# A nanobody against an alphaproteobacterial regulator

The target is a regulator protein from Alphaproteobacteria, possibly one domain of a larger chain. The binding site spans an extended stretch near its N-terminus, its C-terminal end and the neighboring helices and loops.

Target sequence: MTDSAEPTTVRRVRIMIVEDDALVALGIRCTLDELGYEVCGVAASEPEALALAGRTQPELALMDIRLRGPTDGIDTARRLRAEFGIRSVYLSAYTDHQTMSRITSTYPLGFVQKPYSAVQLRMALDLAVRRLGA

Starting nanobody: QVQLVESGGGLVQAGGSLRLSCAASGSSVGLHYMGWYRQAPGKQRELVAAILSSGTTNYADSVKGRFTISRDNAKNTVYLQMNSLKPGDTAVYYCNLKEFRGLYVIDYWGQGTQVTVSS

Backbone model:
């Protein structure tokens, strides 16, 4: 009986964006597209992020810490890791000691402090993708 | 050339246990992401468990507390201990090794081993 499964595949790293401001999310998506990353979708809330993760199986999430609703981006990142093994690069305007402690407990791939340039985002993502699997 | 060979599948009654093994050659299991995936007829292949090069583990919610992934670097082998098996665990189980190369992922897959859980 011959095996029909493909033993080796090559594909792009898939990135999910979690951001509740549609214009900010569009700007991020455009920047990632220009940099050559594959964006598998945009989620504006924790429930949307969990559903999107199940459908598209991204390798990492770009996570805005502040989201509308009862849960923030750190809570969302925790669930994405626990349920799907997805780790996050955080986008943060301010990181006090308590917030940084919560972030590190999620086993993050990186941080980008707002405001940021396309170059800063690229560098953070380059480092993050090198840490995938570690 | 990376090769992954699964073994340990079979038929088992609900509530039983099985241990799957994945012997790797051409790459070191301790230096890479290693995962177990499963695919039931008519369904997408889904992640069951993963162990990262750091030793960090992750499990699908449906198997958490029942399945354990582990590795033996000296034997270059990854294991999946499956306890308290349910009919819903019936699937072909695949071993996976991922190499992350910049913007790309190279996935290596084994041929799969059938697990059938009778009610």

Every structure and binding outcome here is predicted from computer models of the complex, and none is measured. Numbering runs sequentially along each chain, without an antibody numbering scheme.

At the outset, the nanobody's CDR3 loop lies like an extra strand along target Thr9 to Val13, held by backbone hydrogen bonds, while CDR2 meets target Gly133 and Ala134. Each variant alters the nanobody and is built on the current lead, the best design up to that point.

## The CDR3 strand and the CDR2 flank

Is N58D + L103V predicted to hold onto the target as well as the starting design? Yes, and even better. In CDR2, Asn58 only grazes the target, whereas Asp58 forms a salt bridge with target Arg81 and rests against Gly85. In CDR3, Val103 keeps the leucine's backbone bond to target Val13 and its packing against Gly36 and Tyr37. The new charge pair is a plausible reason, though either substitution may contribute. Both are carried forward.

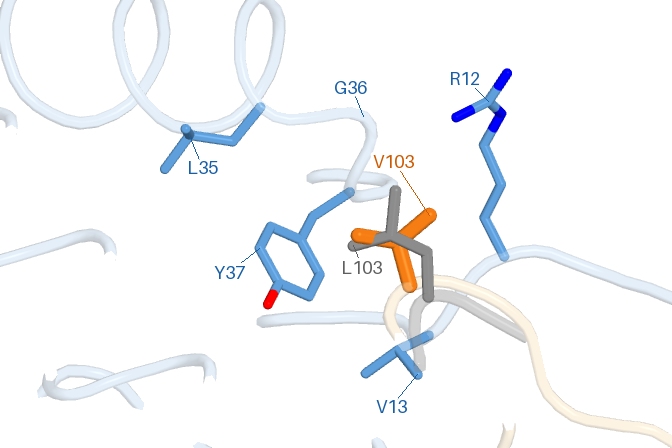
L103V beside target Val13, Gly36 and Tyr37, with the old side chain gray, the new one orange and target residues blue. Each close-up shows one of several predicted models, with close polar atoms joined by dashes; the text follows the consensus of the predictions, so the two can differ.

How does L52N + D107K alter the modeled interaction? It diminishes it. In CDR2, Asn52 gives up the leucine's packing on target Gly133 and Ala134. In CDR3, Lys107 gains a salt bridge to target Glu59, but puts a positive charge beside Arg11, which the aspartate paired with. Lost packing and repulsion could both outweigh the new bridge.

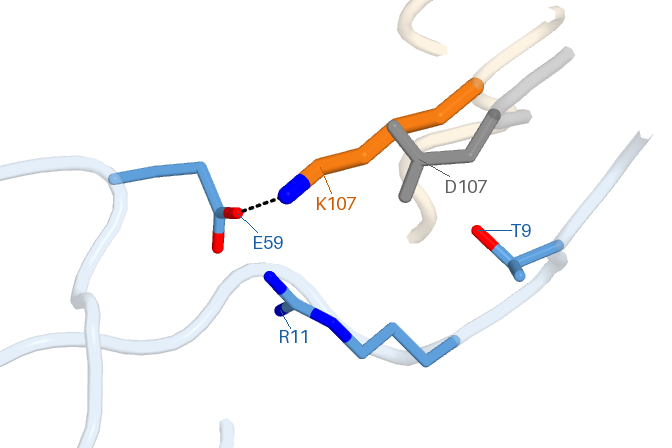
D107K with target Thr9, Arg11 and Glu59.

Does V103L + Y108Q weaken predicted binding? Yes, it does. The restored Leu103 touches the same target residues as valine, and Gln108 in CDR3 adds a hydrogen bond to target Thr8 while still packing there. These local contacts do not explain the decline, although some framework contacts slip, including Arg45's bond to target Gln57.

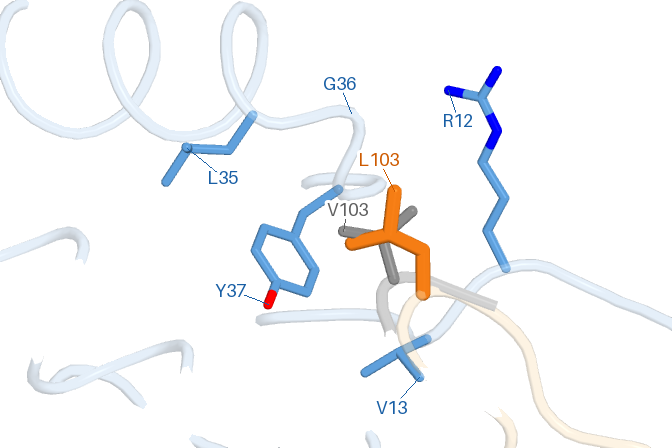
V103L with target Val13, Gly36 and Tyr37.

In predicted binding, is V103F an improvement or a regression from the current lead? A regression. Phenylalanine keeps the backbone bond to target Val13 and touches Tyr37, but loses Gly36. Binder Asp58 also comes off target Gly85. The ring may be too bulky to settle where valine does.

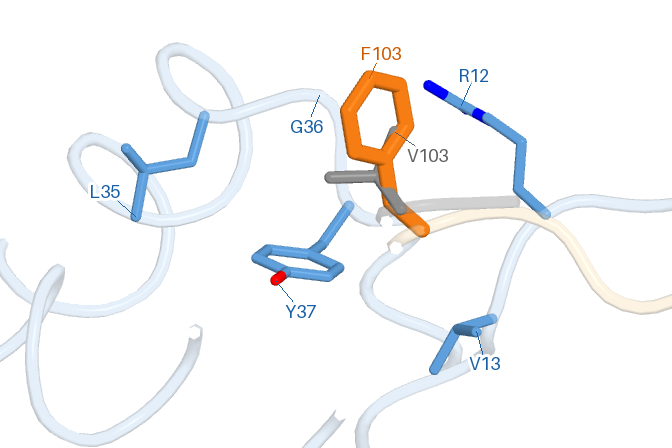
V103F with target Val13, Gly36 and Tyr37.

Is D58E + F100Y expected to hold on as well as the current lead? Yes, about as well. Glu58 preserves the salt bridge to target Arg81 but no longer touches Gly85. In CDR3, Tyr100 keeps the phenylalanine's packing on target Leu132 and Gly133 and adds Val129. Keeping both the acid and the aromatic ring seems to preserve the interface, and the lead is unchanged.

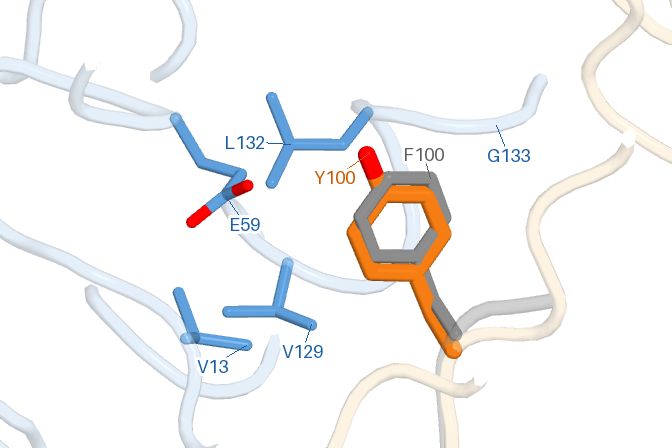
F100Y with target Val129, Leu132 and Gly133.

What does V103M do to the predicted interaction? It diminishes it. Methionine makes the same contacts as valine, but binder Tyr104 loses target Val10 and framework contacts near target Ala82 and Glu83 drop away. Together with the phenylalanine result, this suggests a preference for a compact side chain. Valine's branching also suits a strand-like backbone.

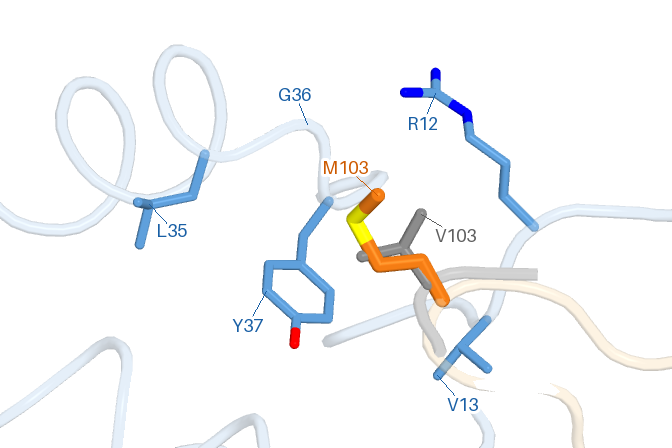
V103M with target Val13, Gly36 and Tyr37.

## Around the base of CDR3

Does L31N + Y108I weaken computed binding? No, it strengthens it. Position 31 in CDR1 has no lasting target contact with either side chain, and Ile108 packs on target Thr8 as the tyrosine did. Elsewhere, binder Gln44 gains contact with target Gly54, Phe100 reaches target Val13, and Ser54 adds a backbone bond to target Ala134, while a few other contacts fade. A subtle reseating may be responsible, but neither substitution can be credited alone. This becomes the current lead.

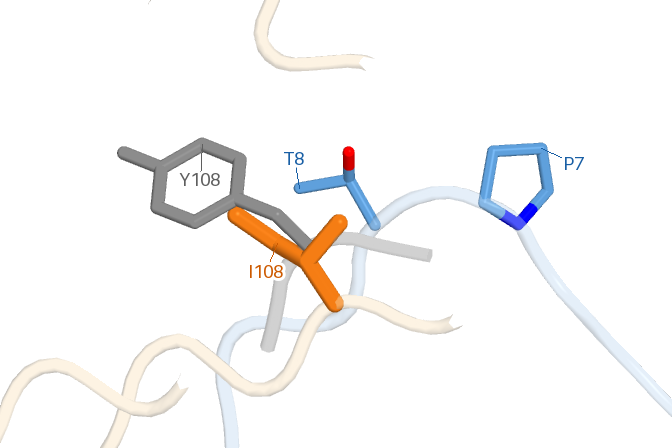
Y108I with target Pro7 and Thr8.

Is I106P + D107I a predicted gain or loss against the current lead? A large loss, and the model cannot place the nanobody reliably. Ile106 only brushes target Thr8 to Val10, but Asp107 provides a backbone bond to Thr9 and the salt bridge to Arg11. Isoleucine cannot pair with that charge, and proline may distort the strand.

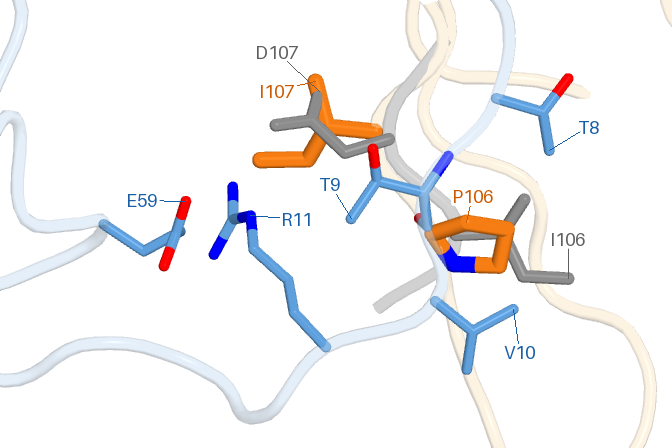
I106P + D107I laid onto the earlier design's pose, with target Thr8 to Arg11 and Glu59.

Does F100V + D107T keep its modeled hold on the target? No, it holds on far less well, and the nanobody shifts. Phe100 spans target Val13, Glu59, Val129, Leu132 and Gly133, of which valine reaches only Val129 and Leu132. Thr107 retains the backbone bond to target Thr9 but loses Arg11. Two likely anchors are weakened at once.

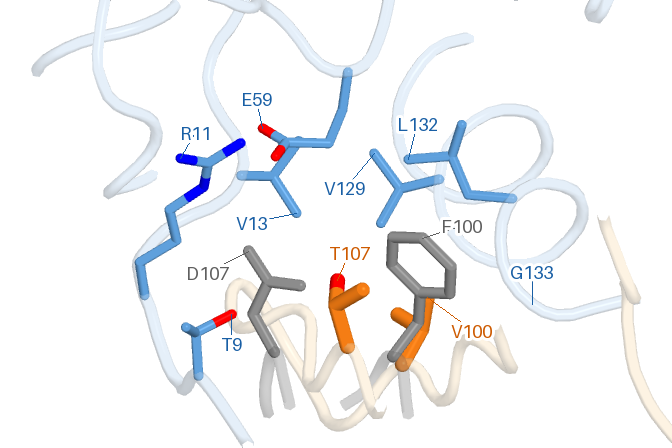
F100V + D107T with target Thr9, Arg11, Val13, Val129 and Leu132.

How does L52F + D107G change the computed interaction? It greatly diminishes it. Phe52 keeps the leucine's contacts and adds target Leu132. Gly107 still hydrogen bonds to target Thr9, but has no side chain to pack against or pair with Arg11. The extra packing may fail to repay that loss, and glycine may also loosen the strand.

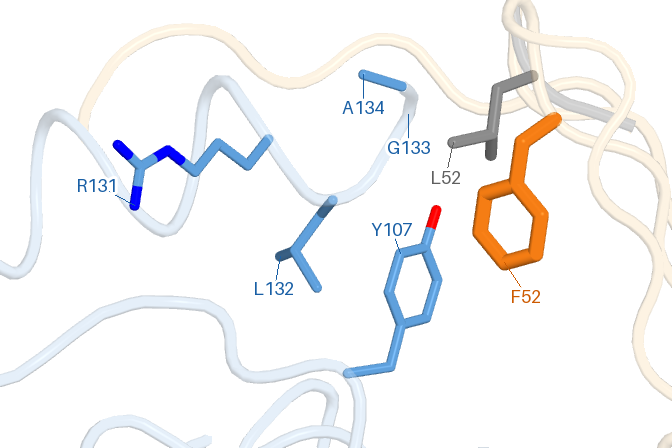
L52F with target Leu132, Gly133 and Ala134.

## The three loops across the site

Is D58N + I106Q predicted to weaken binding? Yes, greatly. Neutral Asn58 loses the salt bridge to target Arg81 and finds no stable replacement. Gln106 packs more closely on target Thr8 and Val10 than isoleucine does, yet binder Leu52 and Ser53 lose contacts with target Gly133. The missing charge is a likely contributor.

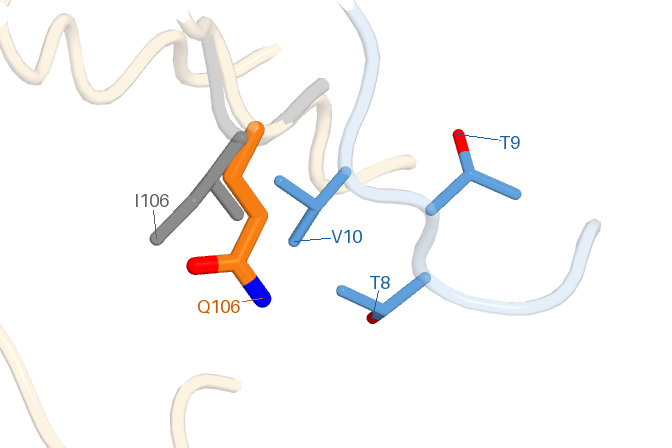
I106Q with target Thr8, Thr9 and Val10.

For predicted binding, is S54G + D58N a step forward or back? A long step back. Gly54 in CDR2 loses the serine's hydrogen bonds to target Ala134, and binder Leu52 lifts off the target's C-terminus. Here Asn58 bonds to the backbone of target Phe84 and packs against it and Gly85, but these contacts apparently cannot replace the lost grip on Arg81 and Ala134.

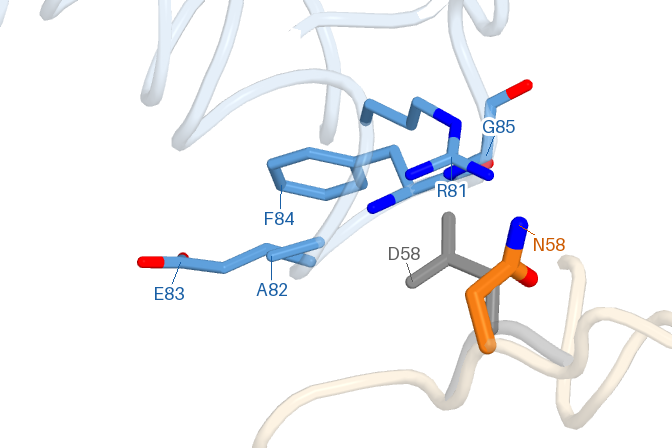
D58N with target Arg81, Phe84 and Gly85, the old binder laid onto the new pose.

Is D58Y + Y104V expected to hold on as well as the current lead? No, far less well, with no dependable binding arrangement. In the lead, Asp58 pairs with target Arg81, and Tyr104 in CDR3 both hydrogen bonds to and packs against target Arg12. Tyr58 lacks the charge and Val104 lacks the ring and hydroxyl, so both arginines probably lose their partners.

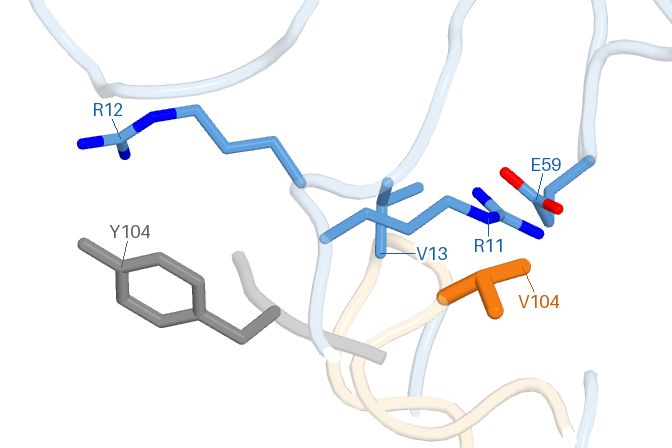
Y104V laid onto the earlier design's pose, with target Arg11, Arg12 and Val13.

What is the predicted effect of L52S + F100I on the interaction? It is greatly diminished, and the placement becomes uncertain. Leu52 and Phe100 both press against the target's C-terminal end, sharing Gly133. A small polar serine and a shorter, nonaromatic isoleucine would be expected to cover less of this largely nonpolar surface.

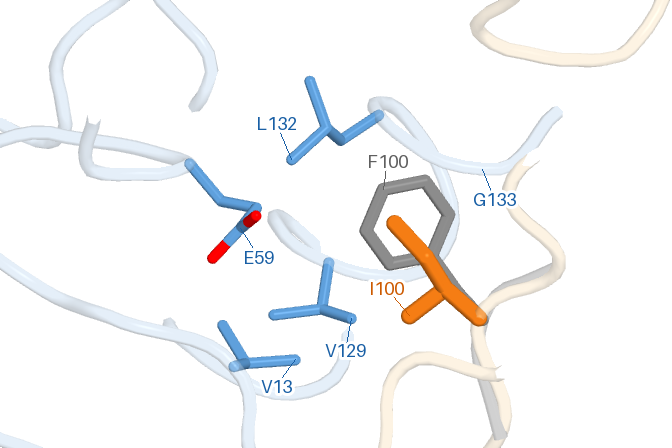
F100I with target Val13, Val129, Leu132 and Gly133.

Does S53T + I106H weaken modeled binding? Yes, severely, leaving no trustworthy model of the complex. Ser53 in CDR2 hydrogen bonds to the backbone of target Gly133, where threonine's extra methyl might crowd the fit. His106 puts a polar ring into the CDR3 strand beside target Val10. The effects cannot be separated.

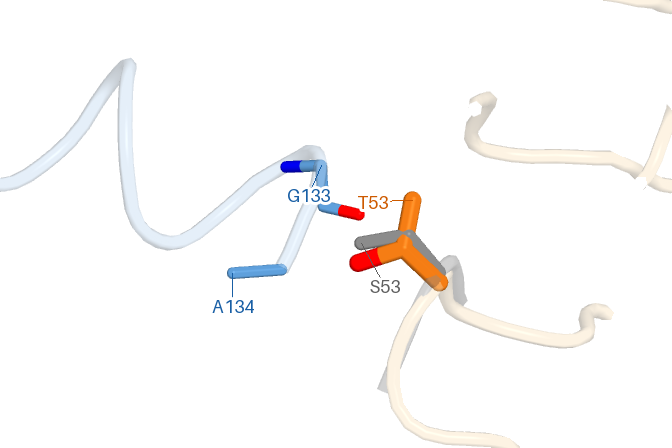
S53T laid onto the earlier design's pose, with target Gly133 and Ala134.

Is Y33N + I108Y a predicted improvement or a regression? A large regression. Tyr33 in CDR1 lightly touches target Leu132 and Gly133, and asparagine grazes only Leu132. The restored Tyr108 packs on target Thr8 as isoleucine does. These small differences explain little, but binder Leu52 loses target Gly133 and Ala134, so Tyr33 may help support CDR2.

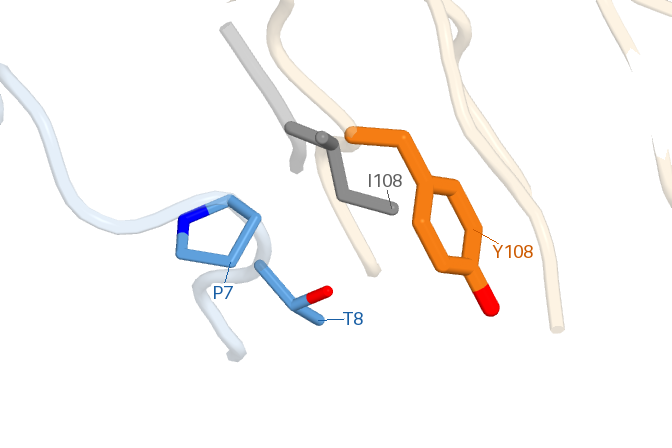
I108Y with target Pro7 and Thr8.

## CDR2 near the target's C-terminus

Is T56W predicted to hold on as well as the current lead? Yes, and even better. Thr56 hardly reaches target Tyr107, whereas tryptophan packs against both Tyr107 and Arg87 and hydrogen bonds to Tyr107. Binder Leu52 also gains target Leu132. The broad indole ring probably covers a surface that threonine is too small to use. This substitution is carried forward.

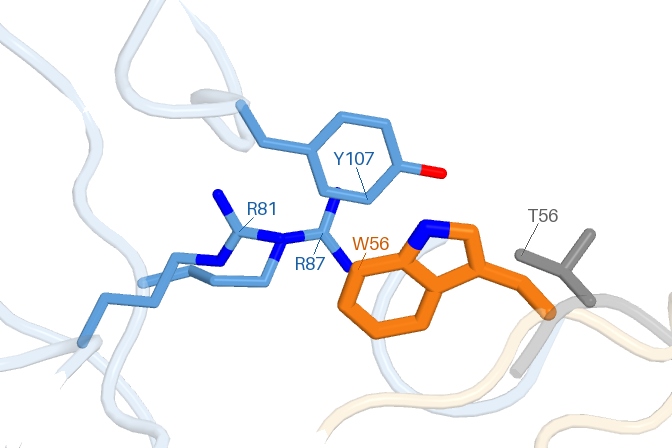
T56W with target Arg81, Arg87 and Tyr107.

How does S53L + S54T alter the computed interaction? It greatly diminishes it, and no convincing placement emerges. In the lead, these serines hydrogen bond to the backbone of target Gly133 and Ala134. Leucine removes one hydroxyl and both substitutions add bulk, which may prevent this close approach.

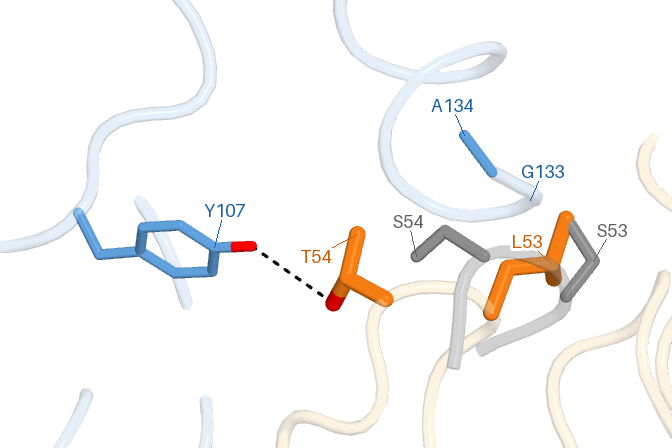
S53L + S54T with target Tyr107, Gly133 and Ala134.

## What the target asks of a binder

The best design is the T56W variant, which differs from the start by L31N + T56W + N58D + L103V + Y108I. It is predicted to bind far better than the starting nanobody, with a confidently modeled interface.

Final sequence: QVQLVESGGGLVQAGGSLRLSCAASGSSVGNHYMGWYRQAPGKQRELVAAILSSGWTDYADSVKGRFTISRDNAKNTVYLQMNSLKPGDTAVYYCNLKEFRGVYVIDIWGQGTQVTVSS

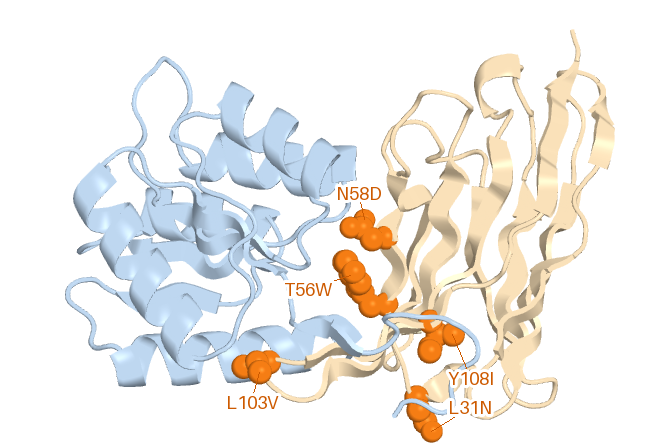
The whole final complex, with the target pale blue, the binder pale orange and the side chains that differ from the start as orange spheres.

The predictions favor a CDR3 strand that pairs with the backbone of target Thr9, Arg11 and Val13. Along it, they favor compact valine at binder position 103, tyrosine at 104 against target Arg12, and aspartate at 107 against target Arg11. An aromatic ring at 100 suits the patch around target Leu132, and isoleucine at 108 does well alongside Asn31.

In CDR2, they favor leucine at 52, small serines at 53 and 54 to bond with the target's C-terminal backbone, tryptophan at 56 against target Arg87 and Tyr107, and an acid at 58 facing target Arg81.

They disfavor larger side chains at 103, removing either acid, shrinking the rings at 33, 100 or 104, and replacing Leu52, Ile106 or the two serines. Only the preferences at 56 and 103 rest on single substitutions, and the rest are inferred from pairs.